The binder covers a patch of the DICT sensory domain-containing protein from Nocardioides where one face of a helix lies beside several strands and their connecting loops. Serines and nonpolar side chains make up much of the helical face, and charged residues are scattered around it.

Target sequence: MPDATPFESLSRHAAVRRSRKADLLSVSRSIELSFMGEGAATVYVCLQHVDFLTATTVRTYDRMARFGTRVHVYGVGVRSRTDLRDLFTLHDVSPRSPLAYEWNVLILGSRVTTALAAREEAPLPGTRGGDADRRFAFLTTTDPHDVRFAAAALSADAFVA

The starting design is a minibinder of 63 residues: METSDRRFGKMINRLGQAFKDDVDDGLDRARRLVDAAAGDFSPEDIAELRQLVRVFDAARRNQ

Here is the predicted structure of the unmutated complex.
Amino acid sequence: MPDATPFESLSRHAAVRRSRKADLLSVSRSIELSFMGEGAATVYVCLQHVDFLTATTVRTYDRMARFGTRVHVYGVGVRSRTDLRDLFTLHDVSPRSPLAYEWNVLILGSRVTTALAAREEAPLPGTRGGDADRRFAFLTTTDPHDVRFAAAALSADAFVA
Amino acid sequence: METSDRRFGKMINRLGQAFKDDVDDGLDRARRLVDAAAGDFSPEDIAELRQLVRVFDAARRNQ
């Protein structure tokens, strides 16, 4: 009955890979830059916590929004960023939700779709747990049916705290 | 040591850069990158990378 998160939904249809945060950030940026100037797009971003809504991240999505892309941001505490209320639609996520551990970028462009979906994994024994060393299971997909299905759960507020 | 998953992620980054660096020739560059790397990836990974090239190209043409 509960809706699947984007990672849960998409991992049924795409190969799941593993990466550290630094490498995954490069993948995320490549996907984002490919859609930077596409107006009339909708982007759903899950970034786990408001702490990850950094100035660099805000600038990236602000640029998309300025070209007419509607940007939805999901994460624990993201509504505390009242300064961003006019730029993005902000959705708080319960820290107990599986979505709180996911880093997703779902892009619904006018002609094409692209998704990155990732879930943070437990640290390996003996790792320091630094931000750059955080590990993720991730996938990418361009299947428009799958991406739109995953986005529908987010747009229906299934995970909003 | 570089894992196959890390190589896959790096390839995505190279594909995005090809389109950013060369507006007129980015598609051909991206295709050549994937073809040159085909022996380094499984057939399933290569198919996914080729599809991603097509999508990046289509997204860019809407700009």

All structures here are computer models, and every effect on binding is predicted from their interfaces, not measured. The starting design has no reliably predicted position on the target. It serves as the current lead until a variant improves on it.

## Trial 1: position 45

The substitution is D to A at position 45, in the binder's third helix, and computed binding goes up. Where the starting design has no dependable placement, this variant settles on the target, with A45 just grazing the target's R17.

So faint a contact hardly explains the gain. Removing a carboxylate may help by thinning out the negative charge near the binder's E44 and E48, and alanine also suits a helix better than aspartate does. Both ideas are inferences, since there is no earlier interface to compare. The A45 variant becomes the current lead.

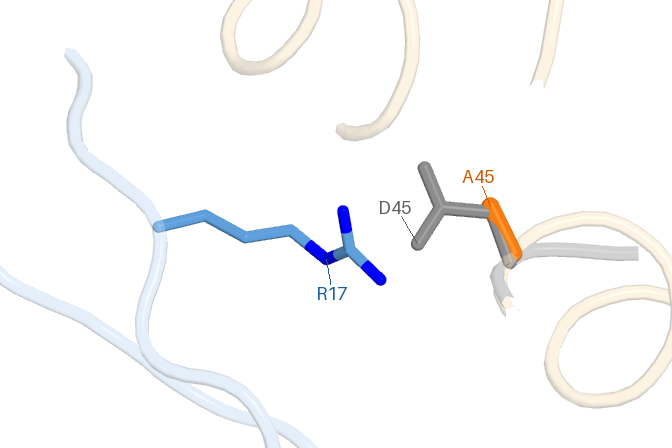
D to A at binder position 45 near the target's R17, with the old side chain in gray, the new one in orange and target residues in blue. In every panel, a dashed line is a polar contact in that particular model; some don't hold up in repeat predictions, and the text doesn't count them.

## Trial 2: position 59

With A to Q at position 59, near the end of the third helix, the predicted effect is strongly negative. In the current lead, the methyl group of A59 rests against F35 in a target loop. The glutamine variant cannot be placed on the target with confidence.

Glutamine is longer and more polar, and its amide needs hydrogen-bond partners if it is buried. Without a trustworthy model, though, there is no telling whether that matters here, and this result speaks only for glutamine with its present neighbors. The current lead stays.

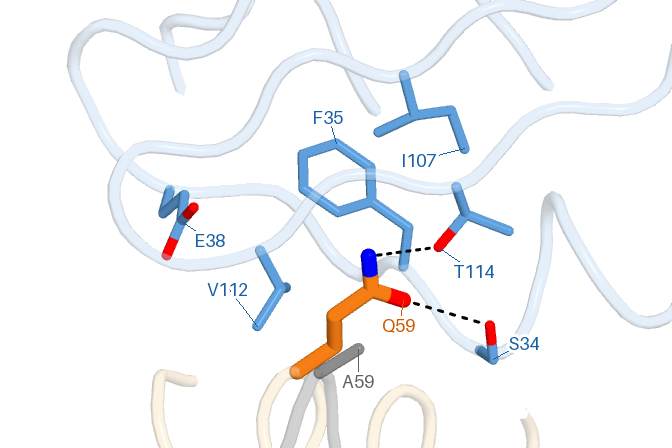
A to Q at binder position 59, with the target's S34, F35, E38, I107, V112 and T114.

## Trial 3: positions 5, 48 and 52

This trial combines D to E at position 5, E to D at position 48 and L to M at position 52. Computed binding falls sharply.

In the current lead, D5 in the first helix lies against the target's R17 and R18 and hydrogen bonds to the backbone of R18. From the third helix, E48 forms a salt bridge with R17, while L52 only brushes the target's T114, T140 and T142. The variant has no reliable binding geometry. Both acids keep their charge, but one grows by a carbon and the other shrinks by one, so reach may matter around R17. The three effects cannot be separated, and none of the substitutions is kept.

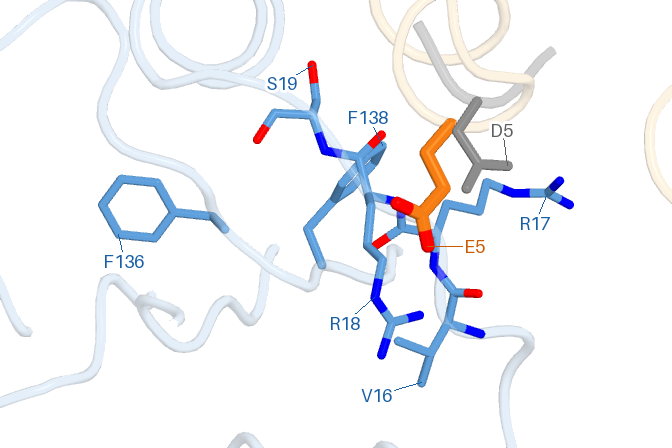
D to E at binder position 5, with the variant laid onto the earlier design's pose and the target's V16, R17, R18, S19, F136 and F138 drawn.

## Trial 4: position 20

Changing K to R at position 20, in the first helix, is computed to be favorable. Lysine lies against L33 of the target helix, and arginine does the same. Elsewhere, the binder's D5 stops packing against the target's R18, and the binder's Q63 loses a hydrogen bond to the backbone of the target's S34.

Arginine keeps the positive charge and the aliphatic stem while adding a broad, flat tip that may cover the leucine better. The contacts themselves show no clear reason for the improvement. R20 joins A45 in the current lead.

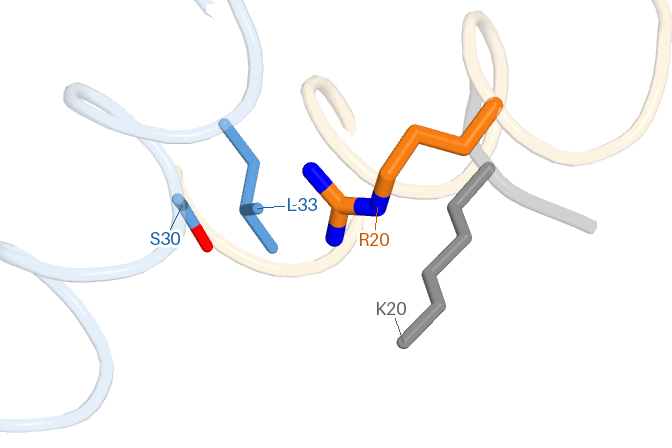
K to R at binder position 20, with the target's S30 and L33.

## Trial 5: position 16

G to A at position 16 sends computed binding far down. G16, in the first helix, makes only glancing contact with the target's S34, and with alanine there the binder no longer finds a convincing placement.

Alanine usually stabilizes a helix relative to glycine, so the trouble more likely lies at the interface. The two helices may approach so closely here that even a methyl group holds them apart. Glycine is retained.

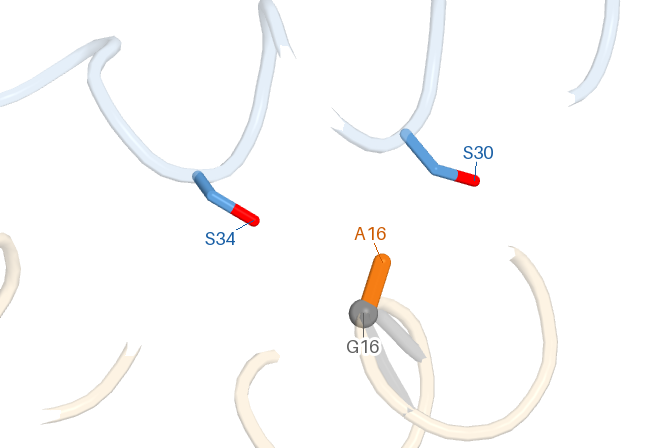
G to A at binder position 16, with the variant laid onto the earlier design's pose beside the target's S30 and S34.

## Trial 6: positions 20 and 48

R to W at position 20 is paired with E to M at position 48, and the pair is computed to be highly unfavorable. Before the change, R20 rests on the target's L33 and E48 pairs with the target's R17. Afterward, the position of the whole binder is uncertain.

Methionine has no charge with which to sustain a salt bridge. Tryptophan could in principle pack well on a leucine, but its rigid ring is harder to accommodate than a flexible arginine. Either substitution could be responsible, and both are dropped.

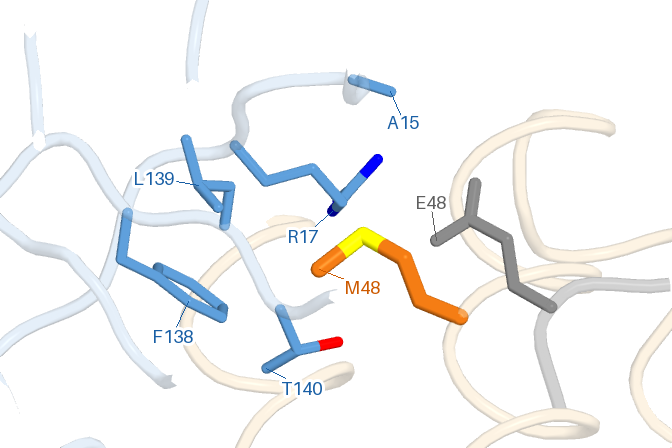
E to M at binder position 48, with the target's A15, R17, F138, L139 and T140.

## Trial 7: positions 56 and 59

The substitutions are F to T at position 56 and A to S at position 59, both in the third helix. Their predicted effect is large and negative. F56 in the current lead sits against the target's I31 and S34, with A59 against F35 one turn further along. No dependable complex emerges for the variant.

Threonine cannot fill the space of a phenyl ring, and both new residues are poorer helix formers than those they replace. Lost nonpolar packing is a plausible cause, although the trial does not isolate either position. The current lead is unchanged.

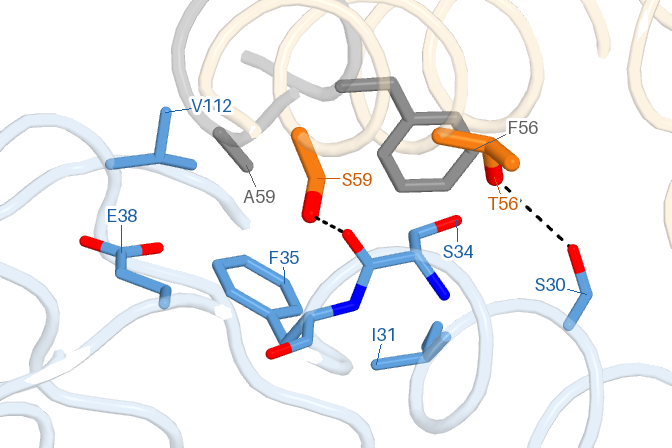
F to T at binder position 56 and A to S at position 59, with the target's S30, I31, S34, F35, E38 and V112.

## Trial 8: positions 58, 59 and 62

The end of the third helix receives A to T at position 58, A to Q at position 59 and N to Q at position 62. Computed binding rises.

A58 only skims the target's V112, whereas T58 packs against both R111 and V112. Q59 keeps the contact with the target's F35 and also reaches E38, packing against it and forming a hydrogen bond. Q62 preserves the asparagine's hydrogen bond to the target's S110 and its contact with R111, but gives up its interactions with E38.

In effect, E38 changes partners from position 62 to position 59. That may be why the glutamine that lowered computed binding in trial 2 is accommodated now, though the binder has also acquired R20 since then. The gain belongs to the three substitutions as a group, and all enter the current lead.

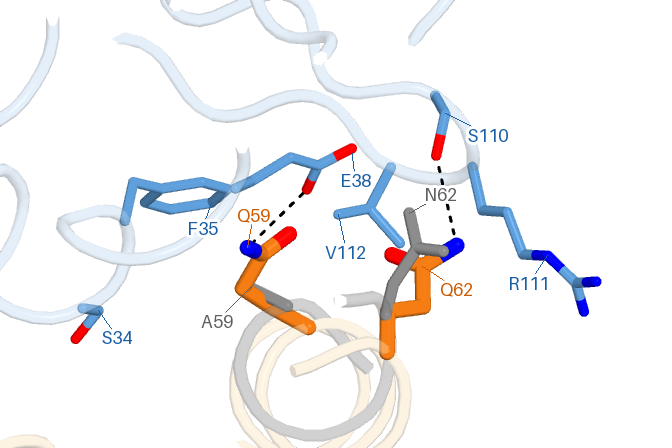
A to Q at binder position 59 and N to Q at position 62, with the target's S34, F35, E38, S110, R111 and V112.

## Trial 9: position 5

For D to Y at position 5, computed binding drops steeply. D5 lies against the target's R17 and hydrogen bonds to the backbone of R18, while the tyrosine variant has no well-defined place on the target.

A short carboxylate is well suited to accepting a backbone hydrogen bond beside a positive side chain. Tyrosine removes the charge and carries its polar atom much farther out, probably beyond that partner. D5 stays.

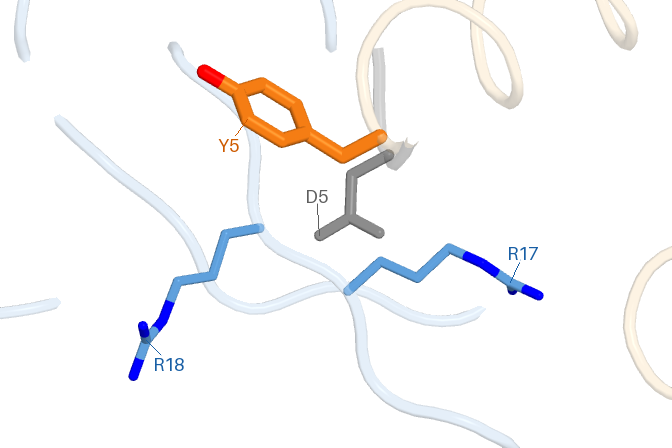
D to Y at binder position 5, with the variant laid onto the earlier design's pose near the target's R17 and R18.

## Trial 10: position 8

F to M at position 8, in the first helix, is computed to be very unfavorable. The ring of F8 packs against the target's R17, and the methionine variant yields no credible arrangement of the two proteins.

Methionine is also nonpolar, so hydrophobicity alone seems insufficient. An aromatic ring offers arginine a flat, electron-rich face that a flexible chain cannot reproduce. The current lead keeps F8.

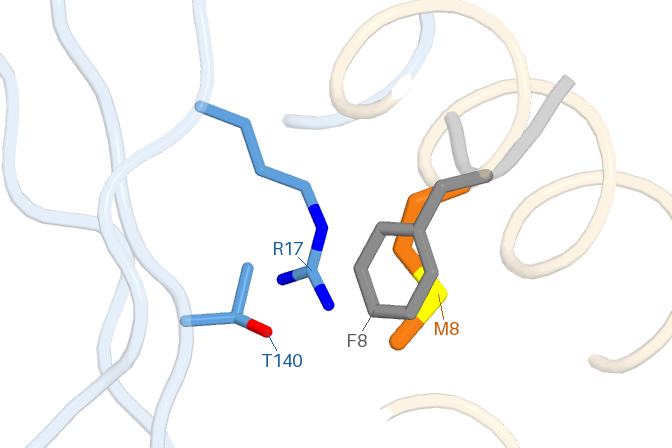
F to M at binder position 8, with the target's R17 and T140.

## Trial 11: position 8

With F to R at position 8, the predicted effect is heavily negative. The ring that lay against the target's R17 is gone, and the binder's placement becomes unreliable.

Arginine has a planar end, but it brings positive charge next to a residue that is already positive. Taken with the methionine result, this suggests that the position needs the shape and aromatic character of phenylalanine. The substitution is discarded.

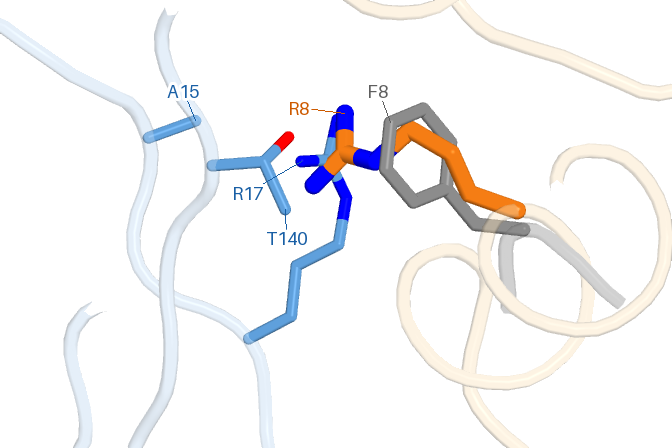
F to R at binder position 8, with the target's A15, R17 and T140.

## Trial 12: position 27

Computed binding goes up with L to Y at position 27, in the binder's second helix. Neither the leucine nor the tyrosine makes a consistent contact with the target, so the interface does not explain the result. The larger ring might adjust how the binder's own helices fit together, but that is conjecture. Y27 is carried forward.

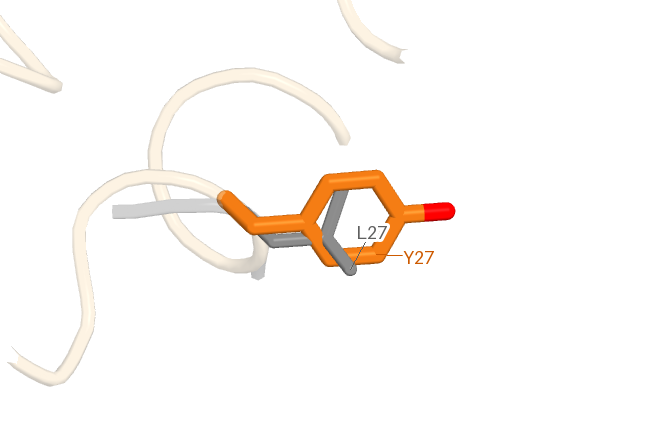
L to Y at binder position 27, with no target residue close enough to be drawn.

## Trial 13: positions 5, 9 and 58

This variant has D to E at position 5, G to W at position 9 and T to E at position 58. The combination is computed to be strongly unfavorable.

In the current lead, D5 contacts the target's R17 and the backbone of R18, G9 lightly touches the target's V27, and T58 rests on the target's V112. The variant cannot be positioned with any certainty. Tryptophan may be too large for the space above V27, and glutamate at position 58 sets a charge against a nonpolar side chain. Glutamate at position 5 also featured in the loss in trial 3, though never alone. The cause remains unresolved, and the current lead stands.

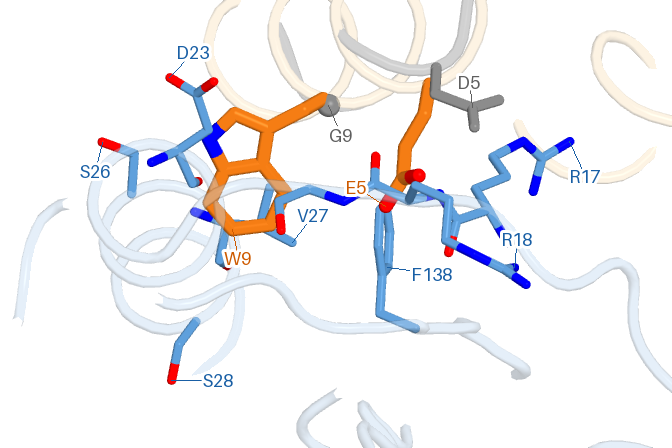
G to W at binder position 9 and D to E at position 5, with the variant laid onto the earlier design's pose and the target's R17, R18, S19, D23, S26, V27, S28 and F138 drawn.

## Trial 14: positions 5 and 12

D to V at position 5 together with I to G at position 12 takes computed binding a long way down. The substitutions remove the aspartate that meets the target's R17 and R18 and the isoleucine that packs on the target's V27, leaving no trustworthy complex.

Valine's side chain cannot accept a hydrogen bond. Glycine would leave a gap over V27 and could loosen the first helix. Either might be enough to cause the loss, and neither is adopted.

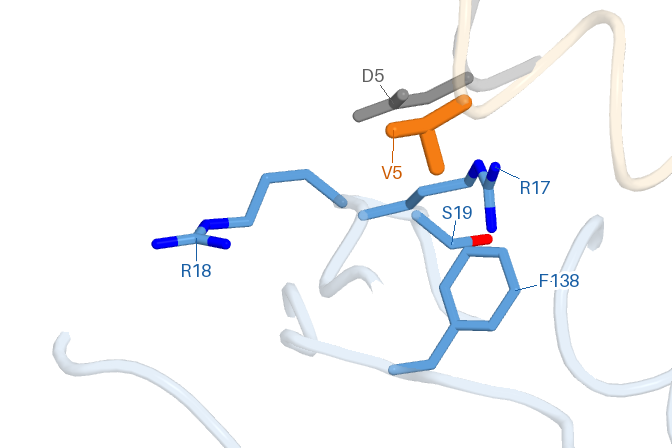
D to V at binder position 5, with the variant laid onto the earlier design's pose near the target's R17, R18, S19 and F138.

## Trial 15: position 1

The predicted effect of M to N at position 1 is negative. This residue sits in the loop at the binder's amino terminus and has no persistent target contact in either form.

Far along the chain, the binder's Q59 gains hydrogen bonds to the target's S34 and T114 and packs against V112. These additions do not account for a decline, and they show that extra contacts need not mean better predicted binding. M1 remains.

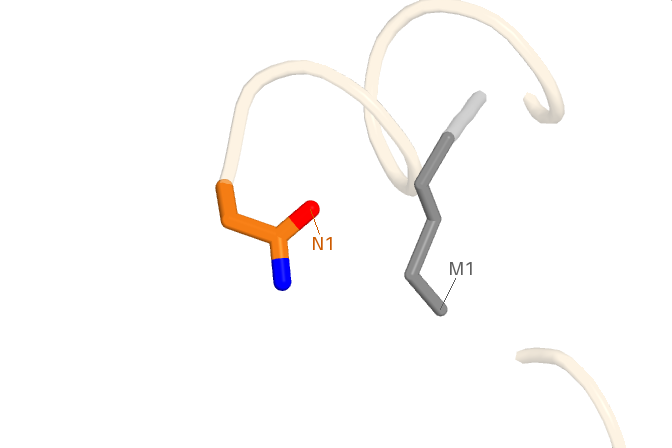
M to N at binder position 1, with the old binder laid onto the new pose and no target residue close enough to be drawn.

## Trial 16: positions 9 and 60

G to I at position 9 comes with R to H at position 60, and the result is computed to be favorable. G9 barely reaches the target's V27, while I9 packs against D23, V27 and F138, spanning the target's helix and a neighboring strand. Position 60, in the third helix, stays clear of lasting target contact as either arginine or histidine.

Other contacts shift too. The binder's D5 gains a salt bridge with the target's R17, and its N13 and Q59 gain hydrogen bonds to the target's S26 and S34, respectively. The binder's R6 stops packing against D23.

Isoleucine plausibly fills a hollow that glycine leaves empty and that the tryptophan of trial 13 may overfill. Its share of the gain cannot be separated from that of H60, and both pass into the current lead.

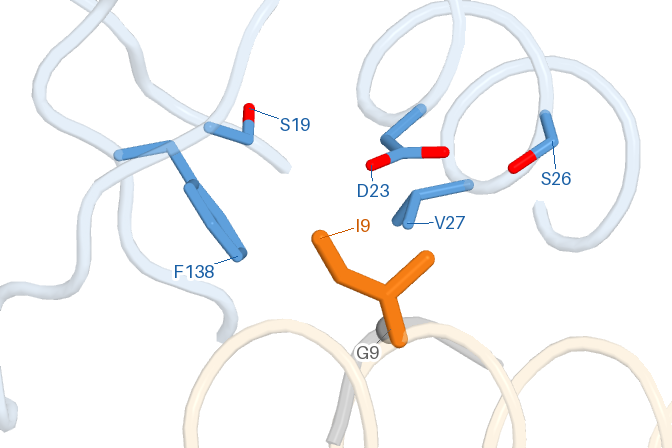
G to I at binder position 9, with the target's S19, D23, S26, V27 and F138.

## Trial 17: position 48

With E to K at position 48, computed binding goes down drastically. E48 forms a salt bridge with the target's R17, and the lysine variant has no secure placement.

Reversing the charge would turn attraction into repulsion. Variants with aspartate or methionine here also fared badly, albeit alongside other substitutions, which is consistent with a need for both negative charge and the length of glutamate. E48 is retained.

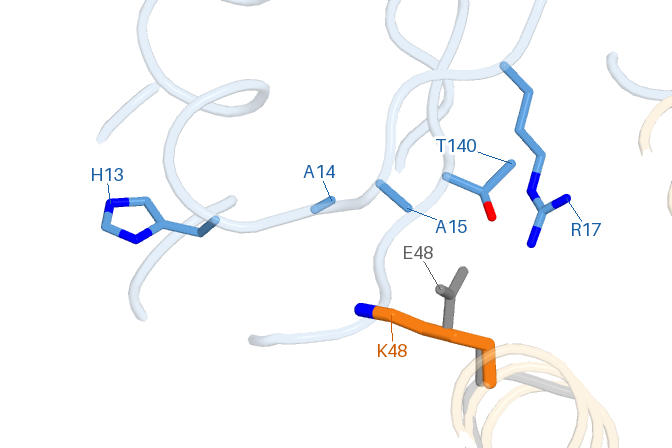
E to K at binder position 48, with the target's H13, A14, A15, R17 and T140.

## The resulting design

The best design overall comes from trial 16. It differs from the start by I9, R20, Y27, A45, T58, Q59, H60 and Q62. Its computed binding is far better, and its interface is predicted with confidence.

Final sequence: METSDRRFIKMINRLGQAFRDDVDDGYDRARRLVDAAAGDFSPEAIAELRQLVRVFDTQHRQQ

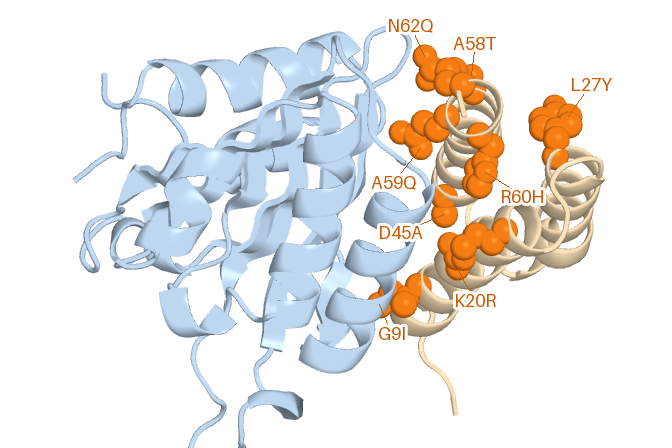
The whole final complex, with the target in pale blue, the binder in pale orange and the side chains that differ from the start as orange spheres.

## What this target wants from a binder

The predictions favor an interface carried by the binder's first and third helices. Around the target's R17, they favor a short acid at position 5 that also reaches the backbone of R18, an aromatic ring at position 8 and glutamate at position 48. Every variant that altered one of these lost heavily in computed binding, even when the charge was conserved.

Along the target helix, the models favor branched nonpolar side chains at positions 9 and 12 over V27, glycine at position 16 near S34, arginine at position 20 against L33 and phenylalanine at position 56 against S34. Polar contacts flank this packing, with the binder's R6 forming a salt bridge to D23 and its N13 hydrogen bonding to S26 and S30.

Toward the target's loops, the favored arrangement has the binder's V55 on V112 and T142, its T58 on R111 and V112, and its Q63 on M36. Glutamines at positions 59 and 62 supply hydrogen bonds, in the final model to S34 and T114 and to E38 and S110, respectively. They are best taken together with T58, since Q59 introduced alone was computed to be unfavorable.

The predictions argue against a positive charge at position 8 or 48 and against added bulk at position 16. With less certainty, because these came in combinations, they also discourage tryptophan at position 9 or 20 and smaller side chains at position 12 or 56.